# Editing a nanobody against a Thermosipho cupin

Our target was a cupin from Thermosipho.

Target sequence: MNNKYSYRNNKPVLDKEGIIGTRFFENKKIQIVHISIAPFYELKAHRSDVDALLYVLSGTVEVEIGNEVLKLEKDELVEFPKDVLHSVKNIGEKEAKVLVMKILG

Starting nanobody, numbered sequentially along the chain: QLQLVESGGGLVQPGGSLRLSCEASGSTFSSLVVAWYRQAPGKQRELVAWIKTDGSTNYADSVKGRFTISRDNAKNTVYLQMNSLRPEDTAIYYCAARPAGDTPAEVHWGKGTPVTVSS

In silico complex, binder last:
């Protein structure tokens, strides 16, 4: 059984102007993506057909969820409800790193 | 070596306007992503606005509709037009820049220009 997963051993699924997203774990229940956001960049608004969690590994982000705006720092977490428009903006002075955990089942 | 010099800060009454400038030298300006940050006393430095190489912009929620970021590539300068200023906009304003690209790059910072909004 393979018990170790690292985003460093996977090709990004998103690699565009300051945003690097790497899916490095997935099973029937959960998908985990590591996302690096350069300063002054954002993951532009979109919605997902599954619920997700965003956890801040380092840096400071501002998230929009529907009409709400929340500031998150290291070790803080927010829910992205399915079908609700959300975005993630790096408002810090350094690269921000977050995990996005999609709940599949 | 990239250098950033801010100017235009000062004392202004609530409701007033200021225009900040950030002049860049020592690098290809048209390939830079440029931002304004600010730091109020006792607070963390926070993003105000940024402008990408294609001219697209983004703003912190607290300044939307009041502040405008723009760039003039011929003058190697980024501007922040600040209208309807409030006492909570009081801060040292910093210009920050880095090369555009797929990999993270070091951010360069100016020394800042102070803005005070007060009666």
């Amino acid at each position: 059984m393979n018990n170790k997963y690292s985003y460093r051993n996977n090709k990004p699924v998103l690699d565009k102007e300051g945003i690097i997203g790497t899916r490095f774990f997935e099973n029937k229940k959960i998908q985990i993506v590591h996302i690096s956001i350069a300063p002054f960049y954002e993951l532009k608004a979109h919605r997902s057909d599954v619920d997700a969690l965003l956890y801040v590994l380092s840096g400071t982000v501002e998230v929009e969820i529907g009409n709400e705006v929340l500031k998150l720092e290291k070790d803080e977490l927010v829910e992205f409800p399915k079908d609700v428009l959300h975005s993630v903006k790096n408002i810090g002075e350094k690269e921000a790193k977050v995990l996005v955990m999609k709940i599949l089942g | 070596q990239l250098q950033l010099v801010e100017s235009g800060g000062g004392l202004v009454q609530p409701g007033g306007s200021l225009r900040l400038s950030c002049e860049a030298s020592g690098s290809t300006f048209s390939s830079l992503v440029v931002a304004w940050y600010r730091q109020a006393p006792g607070k963390q430095r926070e993003l105000v606005a940024w402008i990408k190489t294609d001219g697209s912009t983004n703003y912190a929620d607290s300044v939307k509709g009041r502040f405008t970021i723009s760039r003039d590539n011929a003058k190697n300068t980024v501007y922040l037009q600040m209208n309807s200023l409030r006492p909570e906009d009081t801060a040292i304003y910093y210009c920050a820049a880095r090369p555009a690209g797929d990999t993270p790059a070091e951010v360069h910072w100016g020394k800042g220009t102070p803005v005070t909004v007060s009666s």

Every structure and binding change here was computed rather than measured.

## V34→M and T103→K

V34→M and T103→K, applied to the starting nanobody, yielded a tighter predicted binder. In CDR1, V34 had grazed the target's F40, while methionine made no lasting contact. Position 103, in CDR3, had no steady partner before or after. So the contacts didn't explain the gain, but both edits were carried forward.

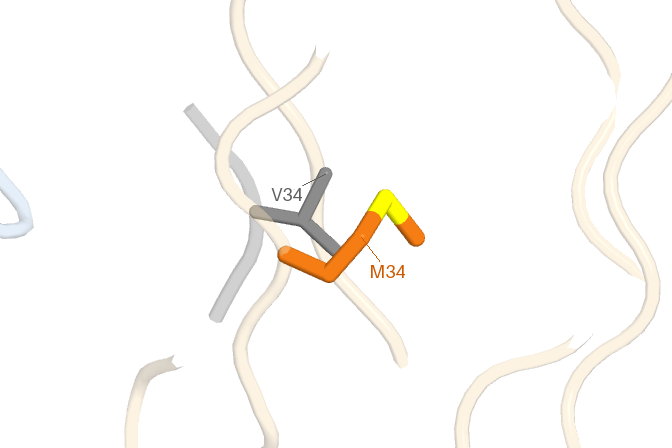
V34→M, old side chain gray and new orange, with no target residue near enough to appear in blue. These views use one predicted model apiece and draw its polar contacts as dashes; the text counts only contacts that most of the models share.

## V33→I and A97→V

Predicted affinity after V33→I and A97→V stood far below that of the best design so far. V33 had rested against the target's F40, with A97 just brushing it, and now the binder couldn't be placed reliably. Perhaps position 97 had little room for a branched side chain, though either edit could have been responsible.

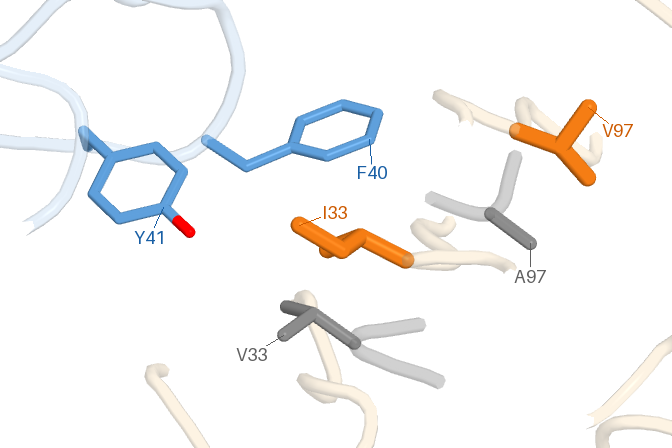
V33→I and A97→V beside target F40 and Y41.

## Y59→R and R98→Y

With Y59→R and R98→Y in place, the binder was predicted to badly underperform the best design so far, and its position became uncertain. Y59's backbone had hydrogen-bonded to target K89. R98 had lain against target F40 and Y41 and bonded to the backbone of P39. A rigid ring may have been a poor substitute for arginine's flexible reach.

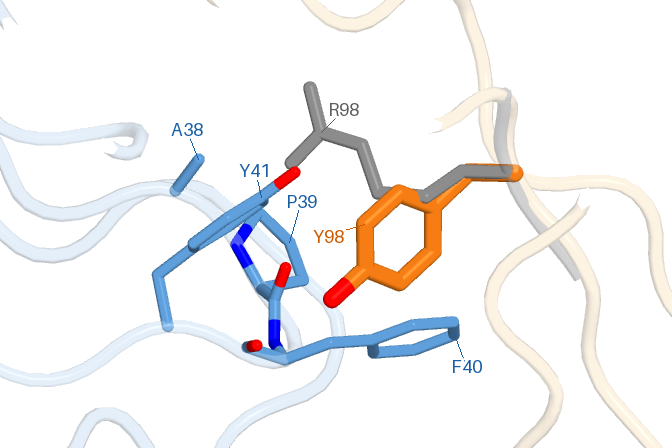
R98→Y, laid onto the earlier pose, with target P39, F40 and Y41.

## V33→Y and D102→S

V33→Y and D102→S yielded a far tighter predicted binder, and this became the best design so far. Tyrosine kept valine's contact with target F40, now offering one aromatic ring to another. In CDR3, D102 had touched target K16 and bonded to the backbone of E17; serine simply rested against E17.

The neighbours changed too. The binder's K52 gained a hydrogen bond to F40's backbone and no longer sat near the like charge of target K44, while binder Y37 and A96 eased off F40. Aromatic packing may have helped, as may removing a negative charge beside E17, but we can't separate the two.

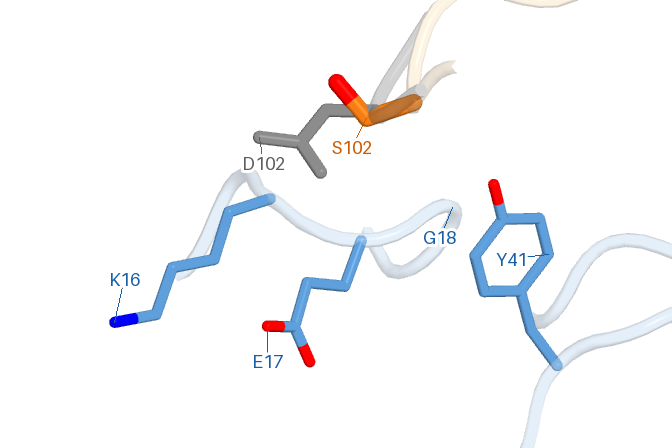
D102→S beside target K16, E17 and G18.

## R98→A and S102→D

Modelled affinity after R98→A and S102→D fell far below that of the best design so far. Alanine still touched target F40, and the restored aspartate met target K16 and formed backbone hydrogen bonds with E17 and G18. But binder V107 lost target P39. Notice that the added bonds weren't enough, possibly because alanine covered less surface or aspartate repelled E17.

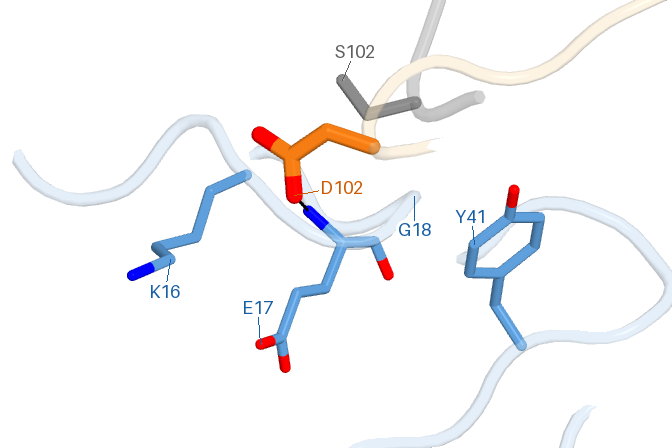
S102→D beside target K16, E17 and G18.

## M34→L and K52→I

With M34→L and K52→I, the binder was expected to trail the best design so far by a wide margin, and no dependable complex emerged. M34 had only skimmed target F40, whereas K52 had leaned on it and bonded to its backbone. Isoleucine's side chain cannot donate that bond, which plausibly contributed.

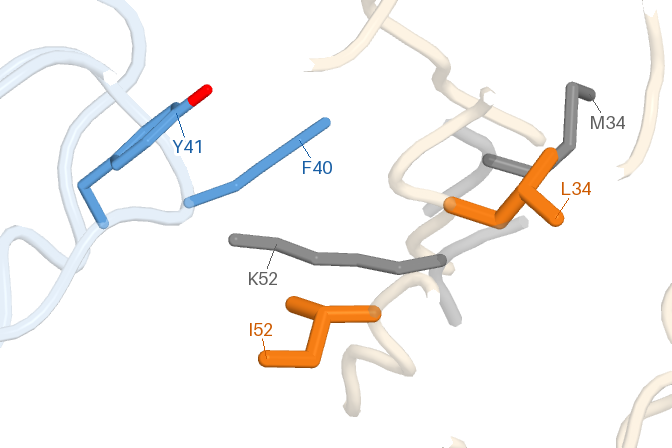
K52→I and M34→L near target F40 and Y41.

## A96→F and A97→L

A96→F and A97→L gave a far looser predicted binder, with no trustworthy placement. Both alanines had sat at the base of CDR3, at the very edge of target F40. Much larger side chains there may have crowded that ring or distorted the loop.

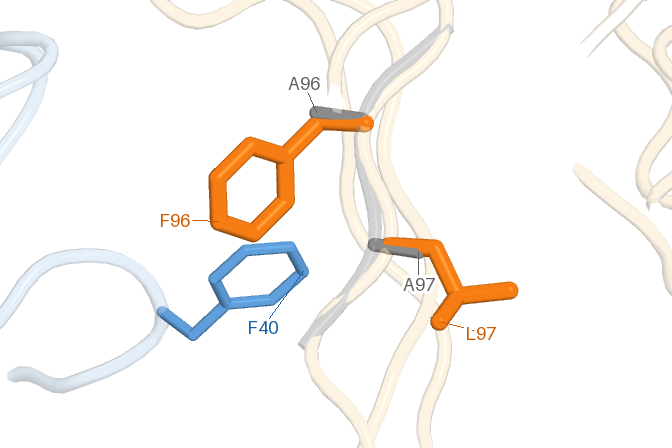
A96→F and A97→L, overlaid on the earlier pose, with target F40.

## Y33→R and S102→L

Computed affinity after Y33→R and S102→L stood far below that of the best design so far. Arginine touched target F40 and Y41, hydrogen-bonding to F40's backbone and to Y41, and leucine stayed against target E17. Binder Y37 regained F40, but K52 lost its bond there. Perhaps arginine competed with K52, or greasy leucine suited an acidic neighbour poorly.

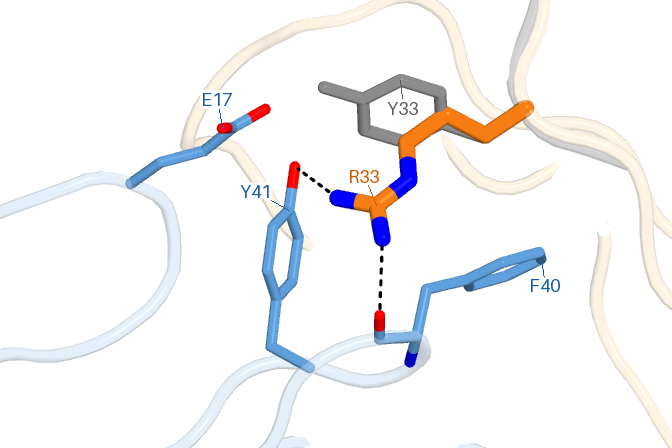
Y33→R with target E17, F40 and Y41.

## N58→D and S102→G

Carrying N58→D and S102→G, the binder was predicted to fall well short of the best design so far, and its docking was uncertain. In CDR2, N58 had hydrogen-bonded to both E42 and K89 on the target. An amide can donate to one and accept from the other; aspartate would probably repel E42. Glycine, meanwhile, removed the side chain beside target E17.

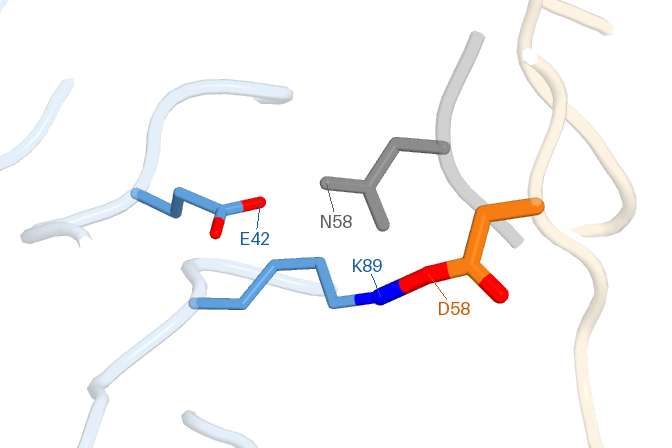
N58→D beside target E42 and K89.

## Y59→F and V107→P

Y59→F and V107→P produced a much weaker predicted binder that sat differently on the target. Position 59 lost its backbone bond to target K89, position 107 left target P39 and F40, and binder K52's bond to F40 went too. Since phenylalanine keeps tyrosine's backbone, proline reshaping CDR3 seemed the likelier cause.

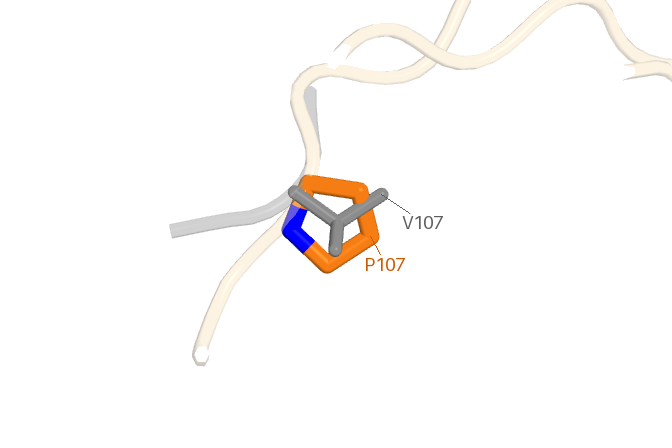
V107→P, with the old binder laid onto the new pose and no target residue close enough to draw.

## M34→L and N58→H

Predicted affinity after M34→L and N58→H lay far beneath that of the best design so far. Leucine, like methionine, hardly reached target F40. Histidine still lay against target K89, but traded the bonds to E42 and K89 for one to E62. In the binder's framework, E46 lost its salt bridge to target K71, and L47 its backbone bond to target I91. The larger ring may have nudged this flank out of register.

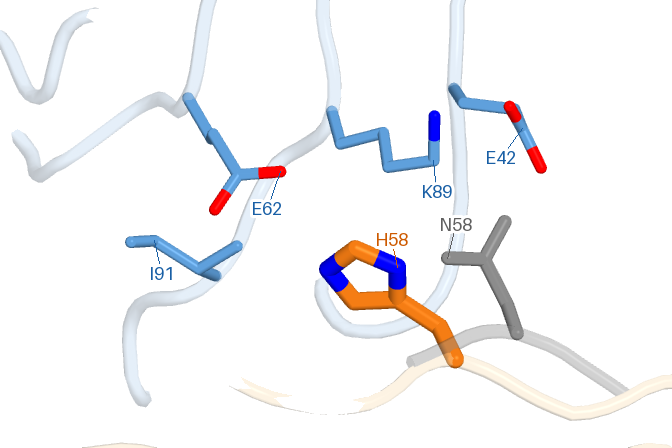
N58→H among target E42, E62, K89 and I91.

## W50→F and G101→Y

With W50→F and G101→Y, the modelled binder greatly underperformed the best design so far and found no clear seat. W50, in CDR2, had spanned target F40, Y41 and K89, and G101's backbone had bonded to Y41. A smaller ring may not have covered that patch, and CDR3 may have needed glycine's flexibility.

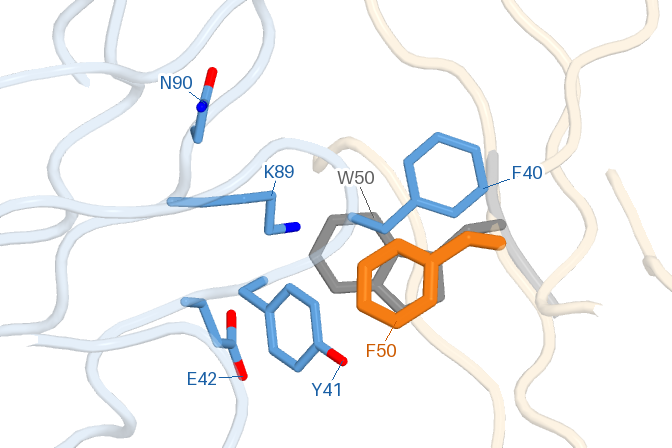
W50→F with target F40, Y41 and K89.

## N58→S and S102→D

N58→S and S102→D yielded a far looser predicted binder, without a reliable arrangement on the target. Serine can hydrogen-bond, but was perhaps too short to bridge target E42 and K89 as asparagine had. Aspartate also returned a negative charge to the vicinity of target E17.

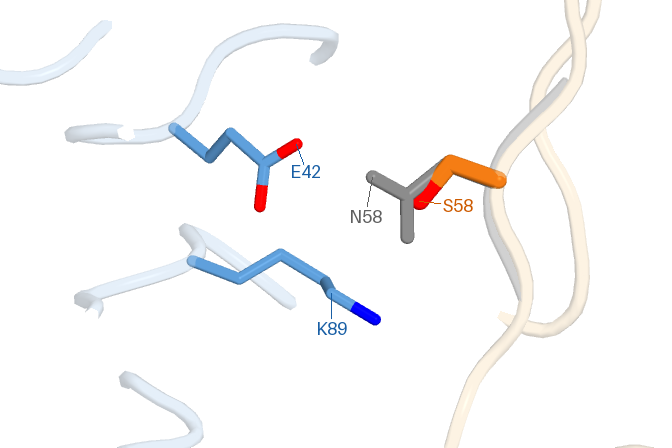
N58→S, set onto the earlier pose, with target E42 and K89.

## Y33→R and R98→H

Expected affinity after Y33→R and R98→H dropped far below that of the best design so far. Both original residues had pressed against target F40, so this design probably disturbed the packing around that ring. Its structure was too uncertain to tell us how.

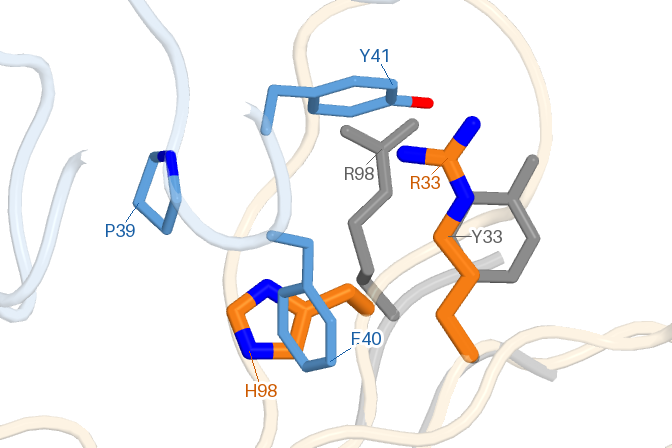
R98→H and Y33→R on the earlier pose, with target P39, F40 and Y41.

## N58→G and R98→H

With N58→G and R98→H in place, the binder was computed to lag far behind the best design so far, with no convincing orientation. Glycine removed the amide that had linked target E42 and K89, and histidine offered less reach toward target F40. Either loss might have sufficed.

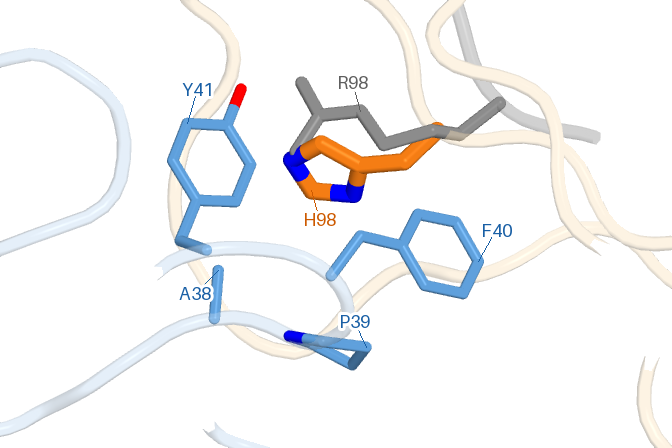
R98→H beside target P39, F40 and Y41.

## Y33→P and P99→Y

Y33→P and P99→Y made a much looser predicted binder whose placement was unresolved. Proline took away the aromatic ring that had met target F40. P99 had held no stable contact, but may have helped shape CDR3, so both loops could have been affected.

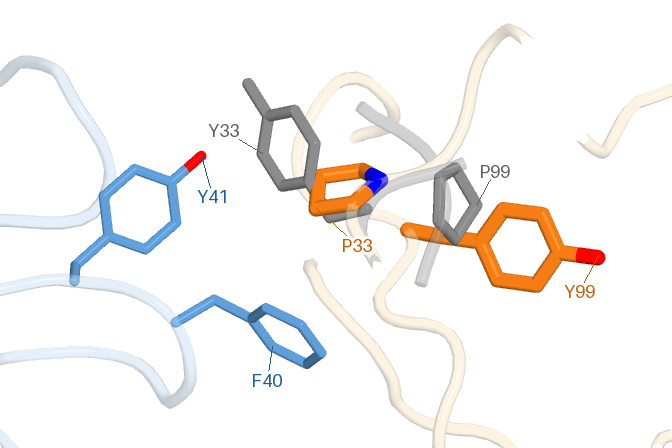
Y33→P and P99→Y, laid onto the earlier pose, with target F40 and Y41.

## W50→M and G101→W

Modelled affinity after W50→M and G101→W stood far below that of the best design so far, and the complex was poorly defined. Methionine lacked the broad, flat face that had covered target F40, Y41 and K89. Tryptophan at 101 may have been too bulky where the backbone had approached Y41.

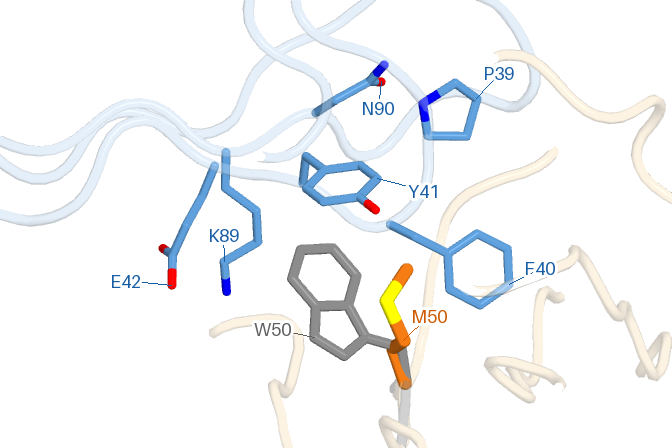
W50→M, overlaid on the earlier pose, with target F40, Y41 and K89.

## A35→V and G101→I

With A35→V and G101→I, the nanobody was predicted to bind far more weakly than the best design so far, and couldn't be positioned with confidence. A35, in CDR1, had sat directly against target F40, and G101 had bonded to target Y41. Branched side chains may have crowded either spot.

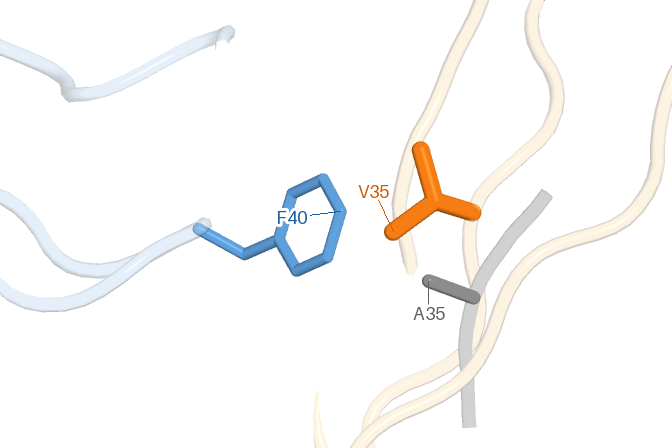
A35→V beside target F40.

## The design with V33→Y, V34→M, D102→S and T103→K

The best design overall carried these four edits. It had a confidently modelled interface and was predicted to bind far more tightly than the start.

Final sequence: QLQLVESGGGLVQPGGSLRLSCEASGSTFSSLYMAWYRQAPGKQRELVAWIKTDGSTNYADSVKGRFTISRDNAKNTVYLQMNSLRPEDTAIYYCAARPAGSKPAEVHWGKGTPVTVSS

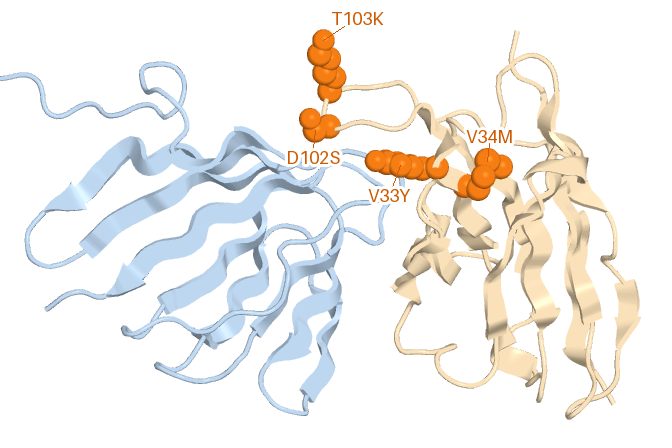
The final complex, target pale blue and binder pale orange, with side chains that differ from the start as orange spheres.

So what did this target want? The predictions favored surrounding its F40 with aromatic binder residues at 33 and 50, a small alanine at 35, valine at 107, and the long side chains of K52 and R98, with K52 bonding to F40's backbone. They favored asparagine at 58, bridging target E42 and K89, glycine at 101 beside target Y41, and small, neutral serine at 102 beside target E17. The binder's framework also took part, though it was never varied: E46 paired with target K71, while Y37, R45, L47 and W109 lined the target's stretch from I91 to E93.

The predictions disfavored designs with added bulk at binder positions 35, 96, 97 or 101, proline at 33 or 107, arginine at 33, or replacements for W50, K52, N58 or R98, even when new hydrogen bonds appeared. Because the edits always came in pairs, each single-position preference remained an inference.